Variants of a nanobody against a Desulfovibrionaceae PAS domain-containing protein

The target is a PAS domain-containing protein from Desulfovibrionaceae.

Target sequence: MAHVQPEILESFKLMWNLYPSPVFLVHKDRDILATNKAAQGLGINAGIKCHSLCENQKVCPGCKANVSLKKNEGVRQLAFSSYSNMFMDGYWIPVDGVDDVYVHFGNDITEYVKPELLEGQK

Starting nanobody sequence: QWQLVESGGGLVQAGGSLRLSCTASGFVRRIITWGWYRQTAGNEREWVAFIIGGTVTEYADSVKGRFTISRDNAKNTVYLQMNSLKPEDTAVYYCAAFEWFSPKEDHWGQGTPVTVSS

Predicted starting complex, target first:
């Protein structure tokens, strides 16, 4: 299991624990290092690979973690997930000053997407 | 909103098996996590198993190796296969379903009673 300094775990909890949808602190190896309260309410805890959540596949299709970490920049991707049947507004955000660790979250925005965009994703 | 209906409970001898089912109706969003819980008289509901996202499963220590949770997304249904049942497994079993935005209040079914006789 990849590790990170306790201060980073504490800061993650401080900032994200009450965010109303799942947020993950993830290592470049895809180990989940921490989850917020919303993710824990779904049963998602530290100690698994993040790609386990996309039906036991290798790195999930469309994952931008490597791009984000290599550039040391936050990356946003708005994309339909055929796996979950949701239109996701997803983010990968490196932790400033901490190598190989990023925050990942996504919001389900399916309700707000125009119907013609949903039809194009079938 | 949506409803959960559990089924499959009953009376079984120790060492036997039961398969519980729970179906969600009226749901417009994908269920991310299904759970099973159980409750005995005078006690709080205890967690039994989760199936999370695609294939991630977790179990309470007391049921590991004996119970298997699975889901059928096309039917909006979760299952709990209970093998090698013990009298200690006697309880009312409840399913729960969780969406990506998880409000504080969970949705519960009415429960399905399971009795394991020695």
């Amino acid at each position: 299991m990849a590790h990170v300094q306790p201060e980073i775990l504490e800061s993650f909890k401080l900032m994200w624990n009450l965010y109303p949808s799942p947020v993950f602190l993830v290592h470049k190896d895809r180990d989940i290092l921490a989850t917020n309260k919303a993710a824990q309410g779904l049963g998602i805890n530290a100690g698994i690979k993040c790609h386990s959540l996309c039906e036991n596949q290798k790195v999930c299709p469309g994952c931008k973690a490597n791009v984000s970490l290599k550039k040391n920049e936050g990356v946003r991707q708005l994309a339909f997930s055929s796996y979950s049947n949701m239109f996701m507004d997803g983010y990968w955000i490196p932790v400033d000053g901490v190598d190989d660790v990023y925050v990942h979250f996504g919001n389900d925005i399916t309700e707000y997407v125009k119907p013609e965009l949903l039809e194009g994703q079938k | 909103q949506w409803q959960l209906v559990e089924s499959g409970g009953g009376l079984v001898q120790a060492g036997g098996s039961l398969r519980l089912s729970c179906t969600a109706s009226g749901f417009v969003r994908r269920i991310i996590t299904w759970g099973w819980y159980r409750q005995t008289a005078g006690n709080e509901r205890e967690w039994v198993a989760f199936i999370i996202g695609g294939t991630v499963t977790e179990y309470a220590d007391s049921v590991k190796g004996r119970f298997t949770i699975s889901r059928d997304n096309a039917k909006n249904t979760v299952y709990l296969q209970m093998n090698s049942l013990k009298p200690e497994d006697t309880a009312v079993y409840y399913c729960a379903a969780f969406e990506w935005f998880s409000p504080k209040e969970d949705h519960w079914g009415q429960g399905t009673p399971v009795t394991v006789s020695s």

All structures and changes in binding described here are computed predictions, not measurements.

Variant 1. Three replacements are made in CDR3 of the starting nanobody: Phe98 to His, Glu99 to Thr and Phe101 to Leu. Predicted binding is essentially unchanged. Positions 98 and 99 only graze target Leu42, before and after, while Leu101 rests against target Asp108 instead of Ser21 and Asn107. The starting design remains the template, the best design so far, from which the next variant is made.

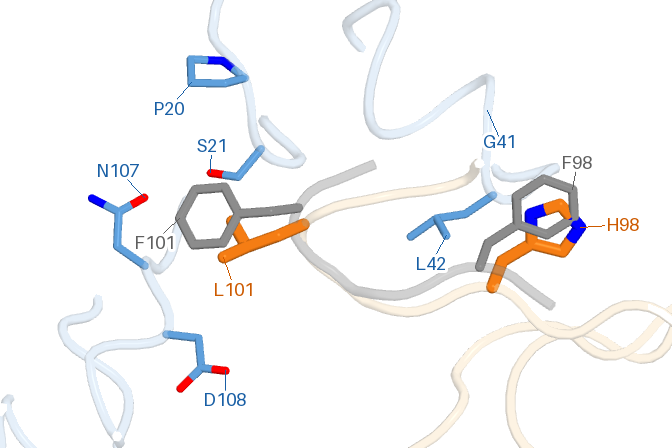
Phe101 to Leu and Phe98 to His near target Ser21, Leu42, Asn107 and Asp108, with old side chains gray, new ones orange and target residues blue. Throughout, dashed lines are the polar contacts of just the one model drawn; the discussion ignores those that don't recur across predictions.

Variant 2. With Glu99 to Thr, Phe101 to Asn and Lys104 to Gly, predicted affinity rises. Asn101 trades the phenylalanine's contacts for a hydrogen bond to target Asp108, whose carboxylate suits an amide donor. Thr99 stays peripheral, and neither residue at 104 holds a contact. The new bond is a plausible cause, although no replacement is tested alone. This variant becomes the template.

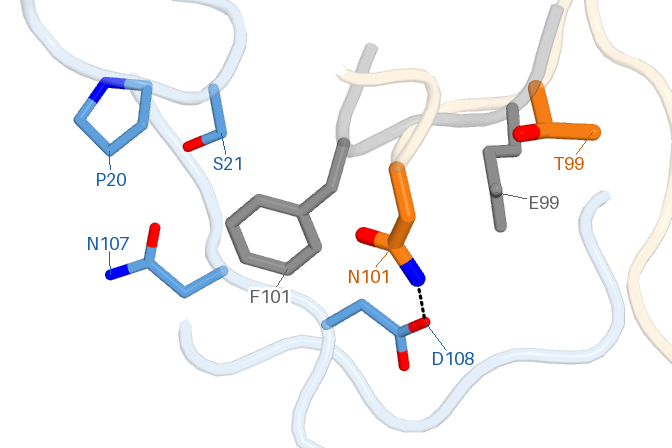
Phe101 to Asn and Glu99 to Thr, with target Ser21, Asn107 and Asp108.

Variant 3. Phe98 to Ile is predicted to be harmless but brings no clear gain. Isoleucine sits against target Leu42, which the ring only brushed, and binder Gly104 gains a main-chain hydrogen bond with target Gly41. The added contacts do not translate into an advantage, and the template keeps Phe98.

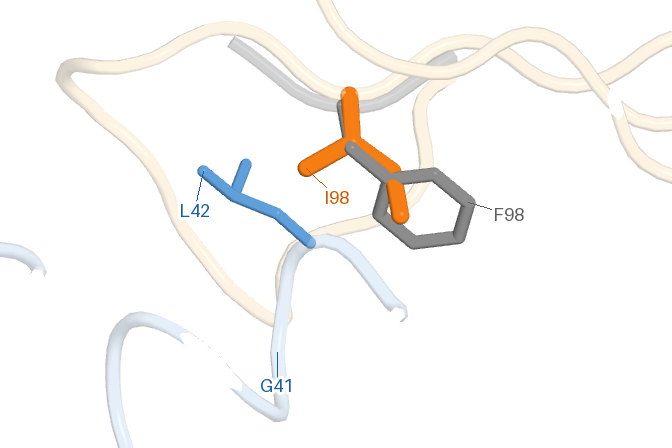
Phe98 to Ile beside target Gly41 and Leu42.

Variant 4. Thr33 to Val, in CDR1, greatly reduces predicted binding. Thr33 lies against target Leu42 and hydrogen-bonds to its backbone, whereas the variant cannot be placed reliably on the target. Valine has nearly the same shape but no hydroxyl, which suggests that the hydrogen bond matters. Thr33 is retained.

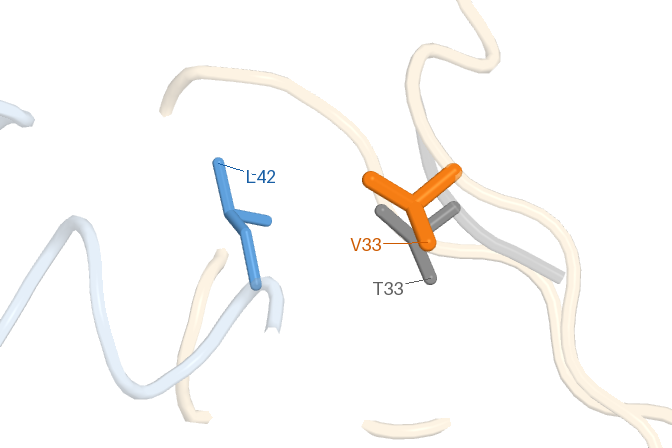
Thr33 to Val beside target Leu42.

Variant 5. Phe98 to Ser leaves predicted binding about the same. Serine makes only glancing contact with target Leu42, and the main-chain bond between binder Gly104 and target Gly41 appears again. The aromatic ring at 98 therefore seems dispensable, but the template stays as it is.

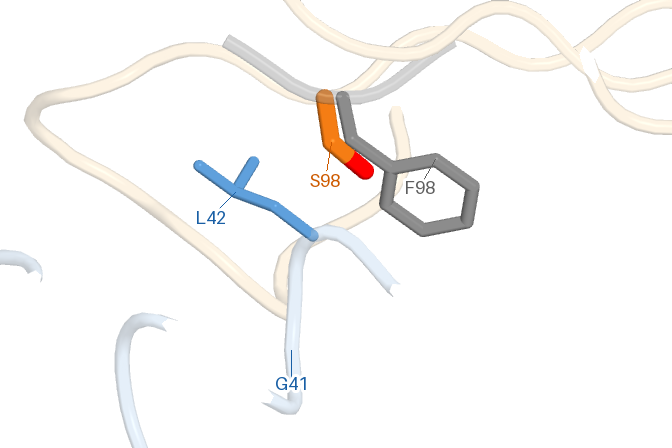
Phe98 to Ser beside target Gly41 and Leu42.

Variant 6. Trp100 to Pro, in CDR3, comes out far behind in the prediction. In the template, the tryptophan lies against target Pro22, Phe24, Met86 and Met88 and hydrogen-bonds to the backbone of Gly106. With proline, no dependable binding geometry emerges. Its small ring probably cannot cover this nonpolar patch and may also distort the loop, so Trp100 stays.

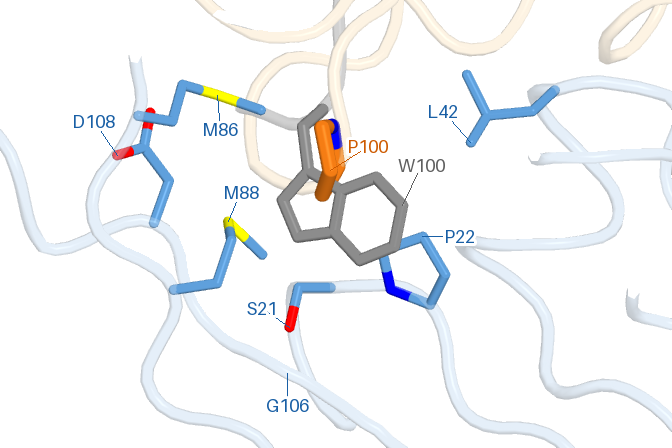
Trp100 to Pro among target Pro22, Met86, Met88 and Gly106.

Variant 7. Arg30 to Gly, in CDR1, improves predicted binding. The arginine's salt bridge to target Glu55 and its contacts with Tyr83 and Ser84 give way to a main-chain hydrogen bond with Ser84. Binder Arg29 now reaches target Met86 and Thr110, and binder Gly54 gains a main-chain bond with target Ser52. Removing the long side chain may let CDR1 and CDR2 settle closer to the target. Gly30 enters the template.

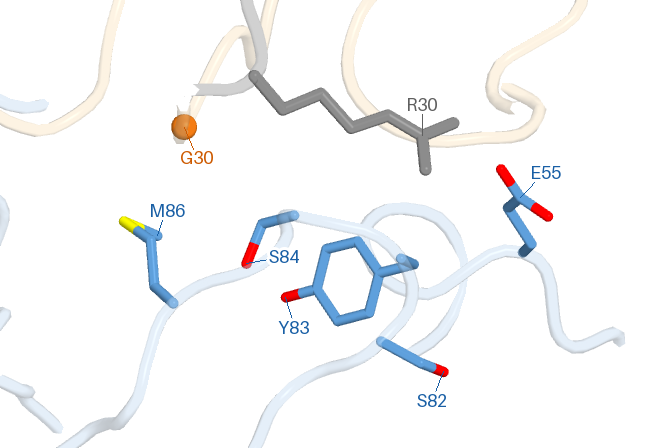
Arg30 to Gly, with target Glu55, Tyr83, Ser84 and Met86.

Variant 8. Thr33 to Trp, Thr55 to Glu and Thr99 to Ile together make predicted affinity fall sharply. The modelled complex is too uncertain to assign new contacts. The replacements remove the hydroxyls that face the target backbone at Leu42 (from Thr33) and Ser52 (from Thr55). In light of variant 4, the change at 33 could be enough, but it is not isolated here. None is kept.

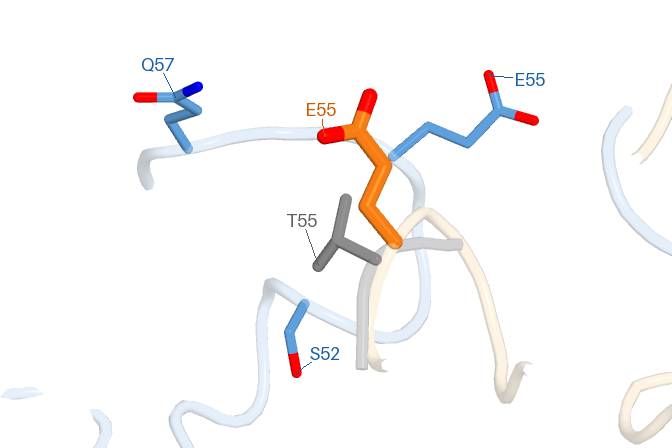
Binder Thr55 to Glu, with target Ser52, Glu55 and Gln57.

Variant 9. Gly30 to Thr, Gly53 to Leu, Thr55 to Asn and Val56 to Tyr come out about level with the template in the prediction. Thr30 bonds to the target backbone at Asn85 instead of Ser84, and Asn55 bonds to target Glu55 instead of Ser52. The new leucine meets target Leu53 and Tyr83, while Tyr56 spans target Ile48, Ser52 and Leu53. Binder Arg29, however, loses its salt bridge to target Asp108 and its contacts with Met86 and Thr110. Gains and losses appear to cancel, and the template stands.

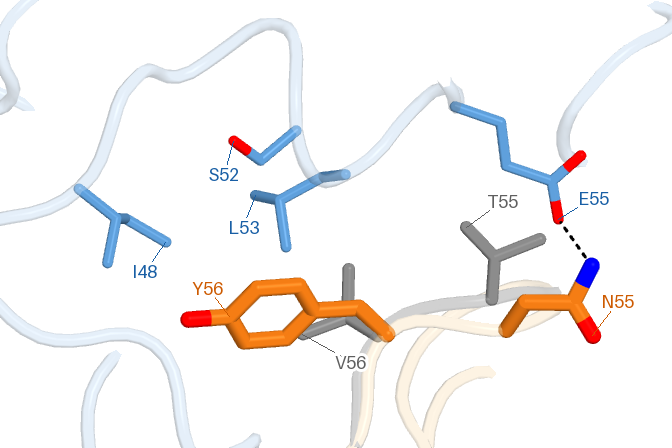
Thr55 to Asn and Val56 to Tyr near target Ile48, Ser52, Leu53 and Glu55, with the old binder superposed on the new pose.

Variant 10. The combination of Arg29 to Pro, Thr99 to Ser and Asn101 to Ser is predicted to be harmful. Arg29 lies along target Asn85, Met86 and Thr110 and pairs with Asp108, whereas proline skims this surface and offers no charge. Ser101 preserves the hydrogen bond to target Asp108, and position 99 remains marginal, so losing the arginine is the likeliest cause. The variant is set aside.

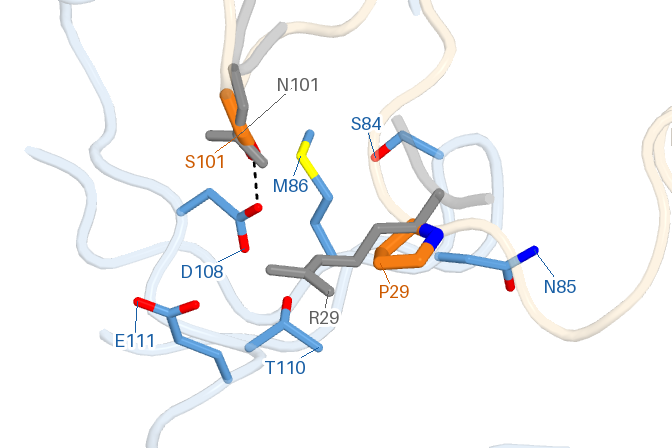
Arg29 to Pro and Asn101 to Ser, with target Asn85, Met86, Asp108 and Thr110.

Variant 11. With Arg29 to Pro, Gly54 to Ile, Val56 to Ile and Trp100 to Met, predicted binding is strongly reduced. Pro29 has no lasting contact, and Met100 retains only target Pro22 and Met88 from the tryptophan's site. Binder Gly30 and Thr55 also lose their main-chain bonds to the target. Ile54 reaches target Cys54, Glu55 and Tyr83, and Ile56 meets Ser52, but this apparently cannot offset losses across all three loops. The template is unaltered.

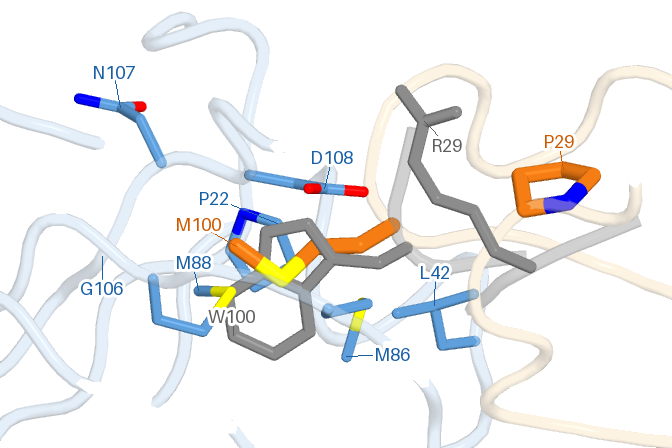
Trp100 to Met and Arg29 to Pro, with target Pro22, Met86, Met88 and Asp108.

Variant 12. Arg29 to Glu, Ile52 to His, Phe98 to Tyr and Trp100 to Val put the variant far behind in the prediction. No trustworthy pose results, so only the old contacts offer clues. An acid replaces the partner of target Asp108, a polar ring replaces the isoleucine lying on target Gly43 and Ile44, and valine is much smaller than tryptophan. Any of these could contribute, while position 98 has been tolerant. Nothing is carried forward.

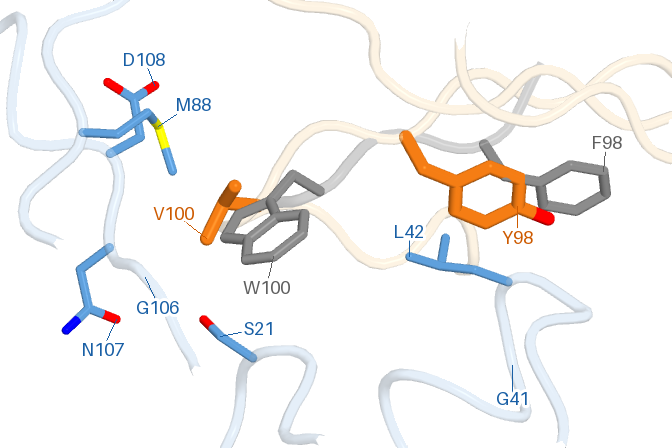
Trp100 to Val and Phe98 to Tyr, with target Gly41, Leu42, Met88 and Gly106.

Variant 13. After Gly53 to Pro, Asn101 to Asp and Pro103 to Leu, predicted affinity falls. Asp101 puts a negative charge beside target Asp108, probably turning a hydrogen bond into a repulsion. Pro53 gains contact with target Leu53 and Tyr83, but binder Thr55 loses its bonds to target Ser52. Leu103 keeps target Ala38 and exchanges Leu42 for Pro20. These effects cannot be separated, and the template is retained.

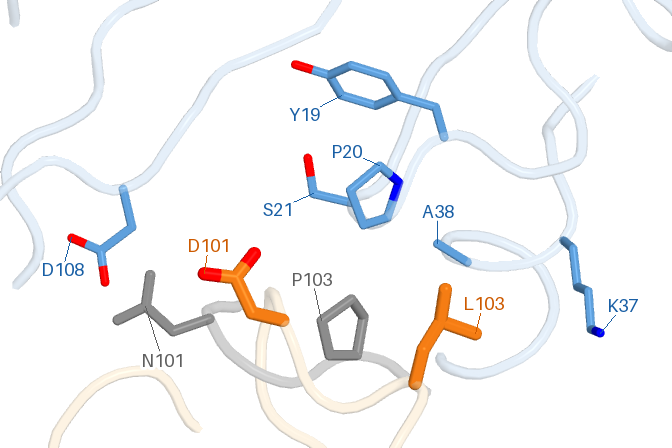
Pro103 to Leu and Asn101 to Asp near target Pro20, Ala38 and Asp108, with the old binder superposed on the new pose.

Variant 14. Trp100 to Ile, on its own, reduces predicted binding. Isoleucine still touches target Pro22 and Met86 but no longer reaches Phe24, Met88 or Gly106, and its side chain cannot donate a hydrogen bond. Nonpolar character alone seems insufficient at a site that accommodates the broad indole ring. The template keeps its tryptophan.

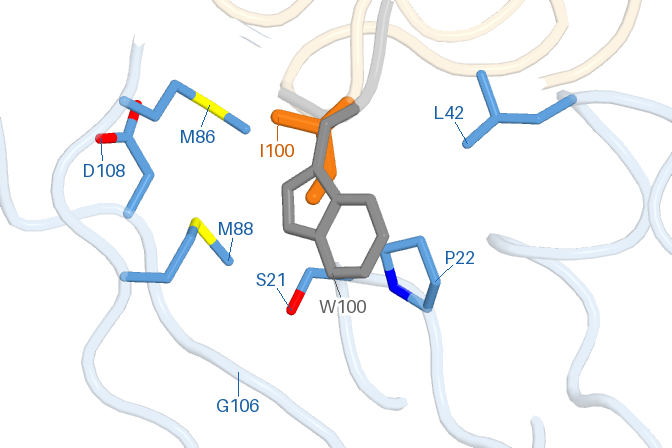
Trp100 to Ile among target Pro22, Met86, Met88 and Gly106.

Variant 15. Arg29 to Trp, Gly30 to Arg and Gly54 to Thr are jointly predicted to be very harmful. Trp29 finds no stable partner, and Arg30 lies against target Asn85 and Met86 without restoring the salt bridge to Asp108. Thr54 hydrogen-bonds to target Glu55, but the main-chain bonds to target Ser84 and Ser52 disappear. Bulkier side chains may hold the loops away from these positions. The variant is not adopted.

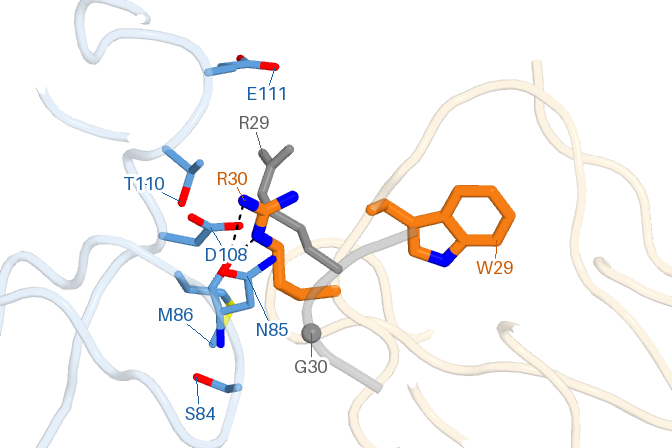
Arg29 to Trp and Gly30 to Arg, with target Ser84, Asn85, Met86 and Asp108.

Variant 16. With Arg29 to Thr, Gly30 to Phe and Trp100 to Phe, predicted affinity drops steeply. Thr29 does not engage the target, and Phe30 leans on target Tyr83 and Ser84 without the glycine's main-chain bond. Phe100 occupies much of the tryptophan's site but misses target Phe24, Met86 and the hydrogen bond to Gly106. CDR2 also loses its main-chain bonds to target Ser52. The cost cannot be assigned to any one replacement, and the template stands.

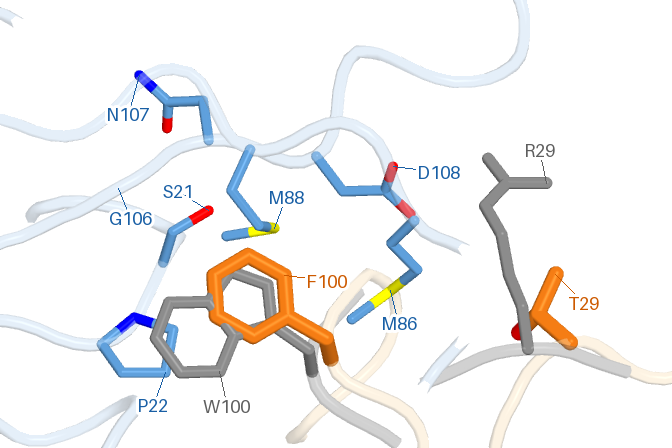
Trp100 to Phe and Arg29 to Thr, with target Pro22, Met86, Met88, Gly106 and Asp108.

Variant 17. Gly30 to Asn, Thr33 to Trp and Pro103 to Phe greatly reduce predicted binding. The nanobody's placement becomes uncertain. In the template, these compact residues fit against target Ser84 (Gly30), Leu42 (Thr33 and Pro103) and Ala38 (Pro103). Crowding and loss of the Thr33 hydroxyl are both reasonable explanations. The replacements are discarded.

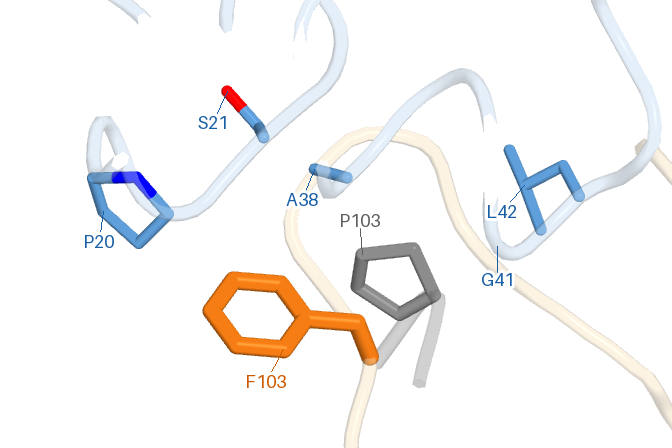
Pro103 to Phe, with target Ala38, Gly41 and Leu42.

Variant 18. Gly54 to Ala, Thr55 to Ser, Phe98 to Ile and Ser102 to Asn come out ahead in the prediction. Ala54 nestles against target Cys54, Glu55 and Tyr83, and its backbone bonds to Leu53 and Tyr83 instead of Ser52. Ser55 preserves the threonine's bonds to target Ser52, Ile98 meets target Leu42, and Asn102 makes no persistent contact. The gain comes even though binder Trp100 loses target Phe24 and its bond to Gly106, and binder Asn73 loses its bond to target Glu55. Because Ile98 was neutral in variant 3, the closer fit of CDR2 is a likely, though unproven, cause. All four replacements enter the template.

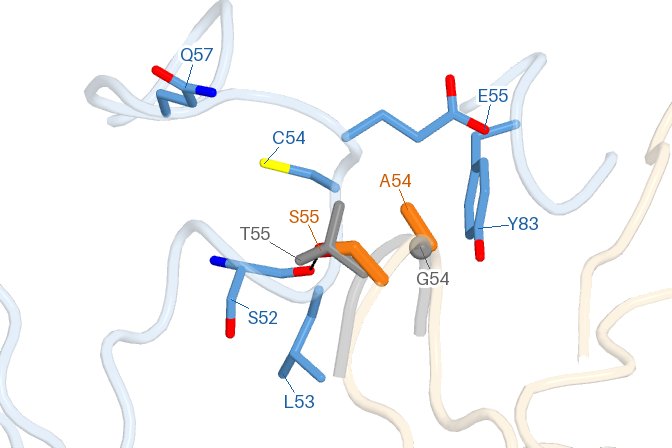
Gly54 to Ala and Thr55 to Ser, with target Ser52, Leu53, Cys54, Glu55 and Tyr83.

Variant 19. With Thr33 to Ser, Ile98 to Gln and Pro103 to Asn, predicted binding is much reduced. Ser33 keeps the hydrogen bond to target Leu42, but Gln98 only brushes that residue, and Asn103 gives up the proline's contacts with target Ala38, Gly41 and Leu42. Bonds from binder Gly104 to target Gly41 and from binder Arg71 to target Tyr83 also vanish, although Trp100 regains target Phe24 and its bond to Gly106. Since position 98 earlier tolerated serine, losing Pro103 is the leading suspect. The template is kept.

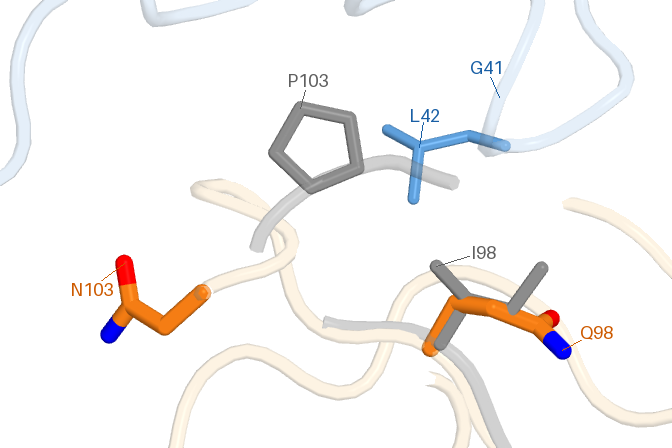
Pro103 to Asn and Ile98 to Gln near target Gly41 and Leu42, with the old binder superposed on the new pose.

The best design overall is variant 18, which has a confidently modelled interface and far better predicted binding than the start. It carries Arg30 to Gly, Gly54 to Ala, Thr55 to Ser, Phe98 to Ile, Glu99 to Thr, Phe101 to Asn, Ser102 to Asn and Lys104 to Gly.

Final nanobody sequence: QWQLVESGGGLVQAGGSLRLSCTASGFVRGIITWGWYRQTAGNEREWVAFIIGASVTEYADSVKGRFTISRDNAKNTVYLQMNSLKPEDTAVYYCAAITWNNPGEDHWGQGTPVTVSS

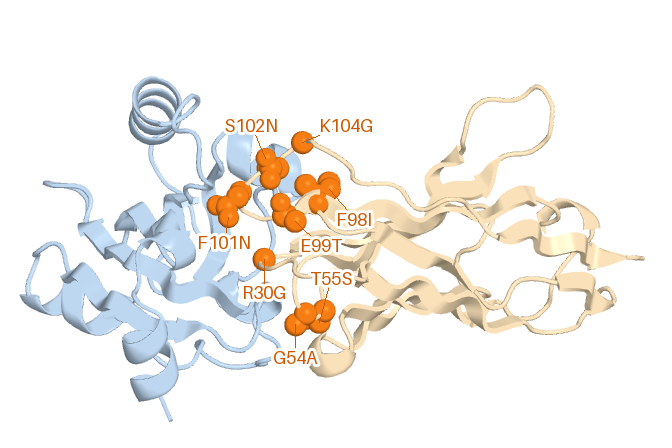
The whole final complex, with the target pale blue, the binder pale orange and side chains that differ from the start as orange spheres.

Against this target, the predictions most clearly favor three binder residues, each supported by single replacements. Trp100 supplies a large aromatic surface for target Pro22, Met86 and Met88. Thr33 offers a small hydroxyl-bearing side chain to the backbone of target Leu42. Gly30 lies close enough to bond with the main chain of target Ser84.

Combined replacements suggest further preferences with less certainty. Target Asp108 is best met by a positive charge at binder position 29 and a neutral hydrogen-bond donor at 101. In CDR2, small residues such as Ala54 and Ser55 fit the target backbone at Ser52 and Leu53, while in CDR3, Pro103 suits the helical surface at target Ala38, Gly41 and Leu42. Binder positions 98, 99 and 102 appear to matter less. The predictions disfavor shrinking Trp100, removing the hydroxyl at 33 and placing arginine at 30, and probably also an acid near target Asp108 or the loss of Arg29 or Pro103 without compensating contacts.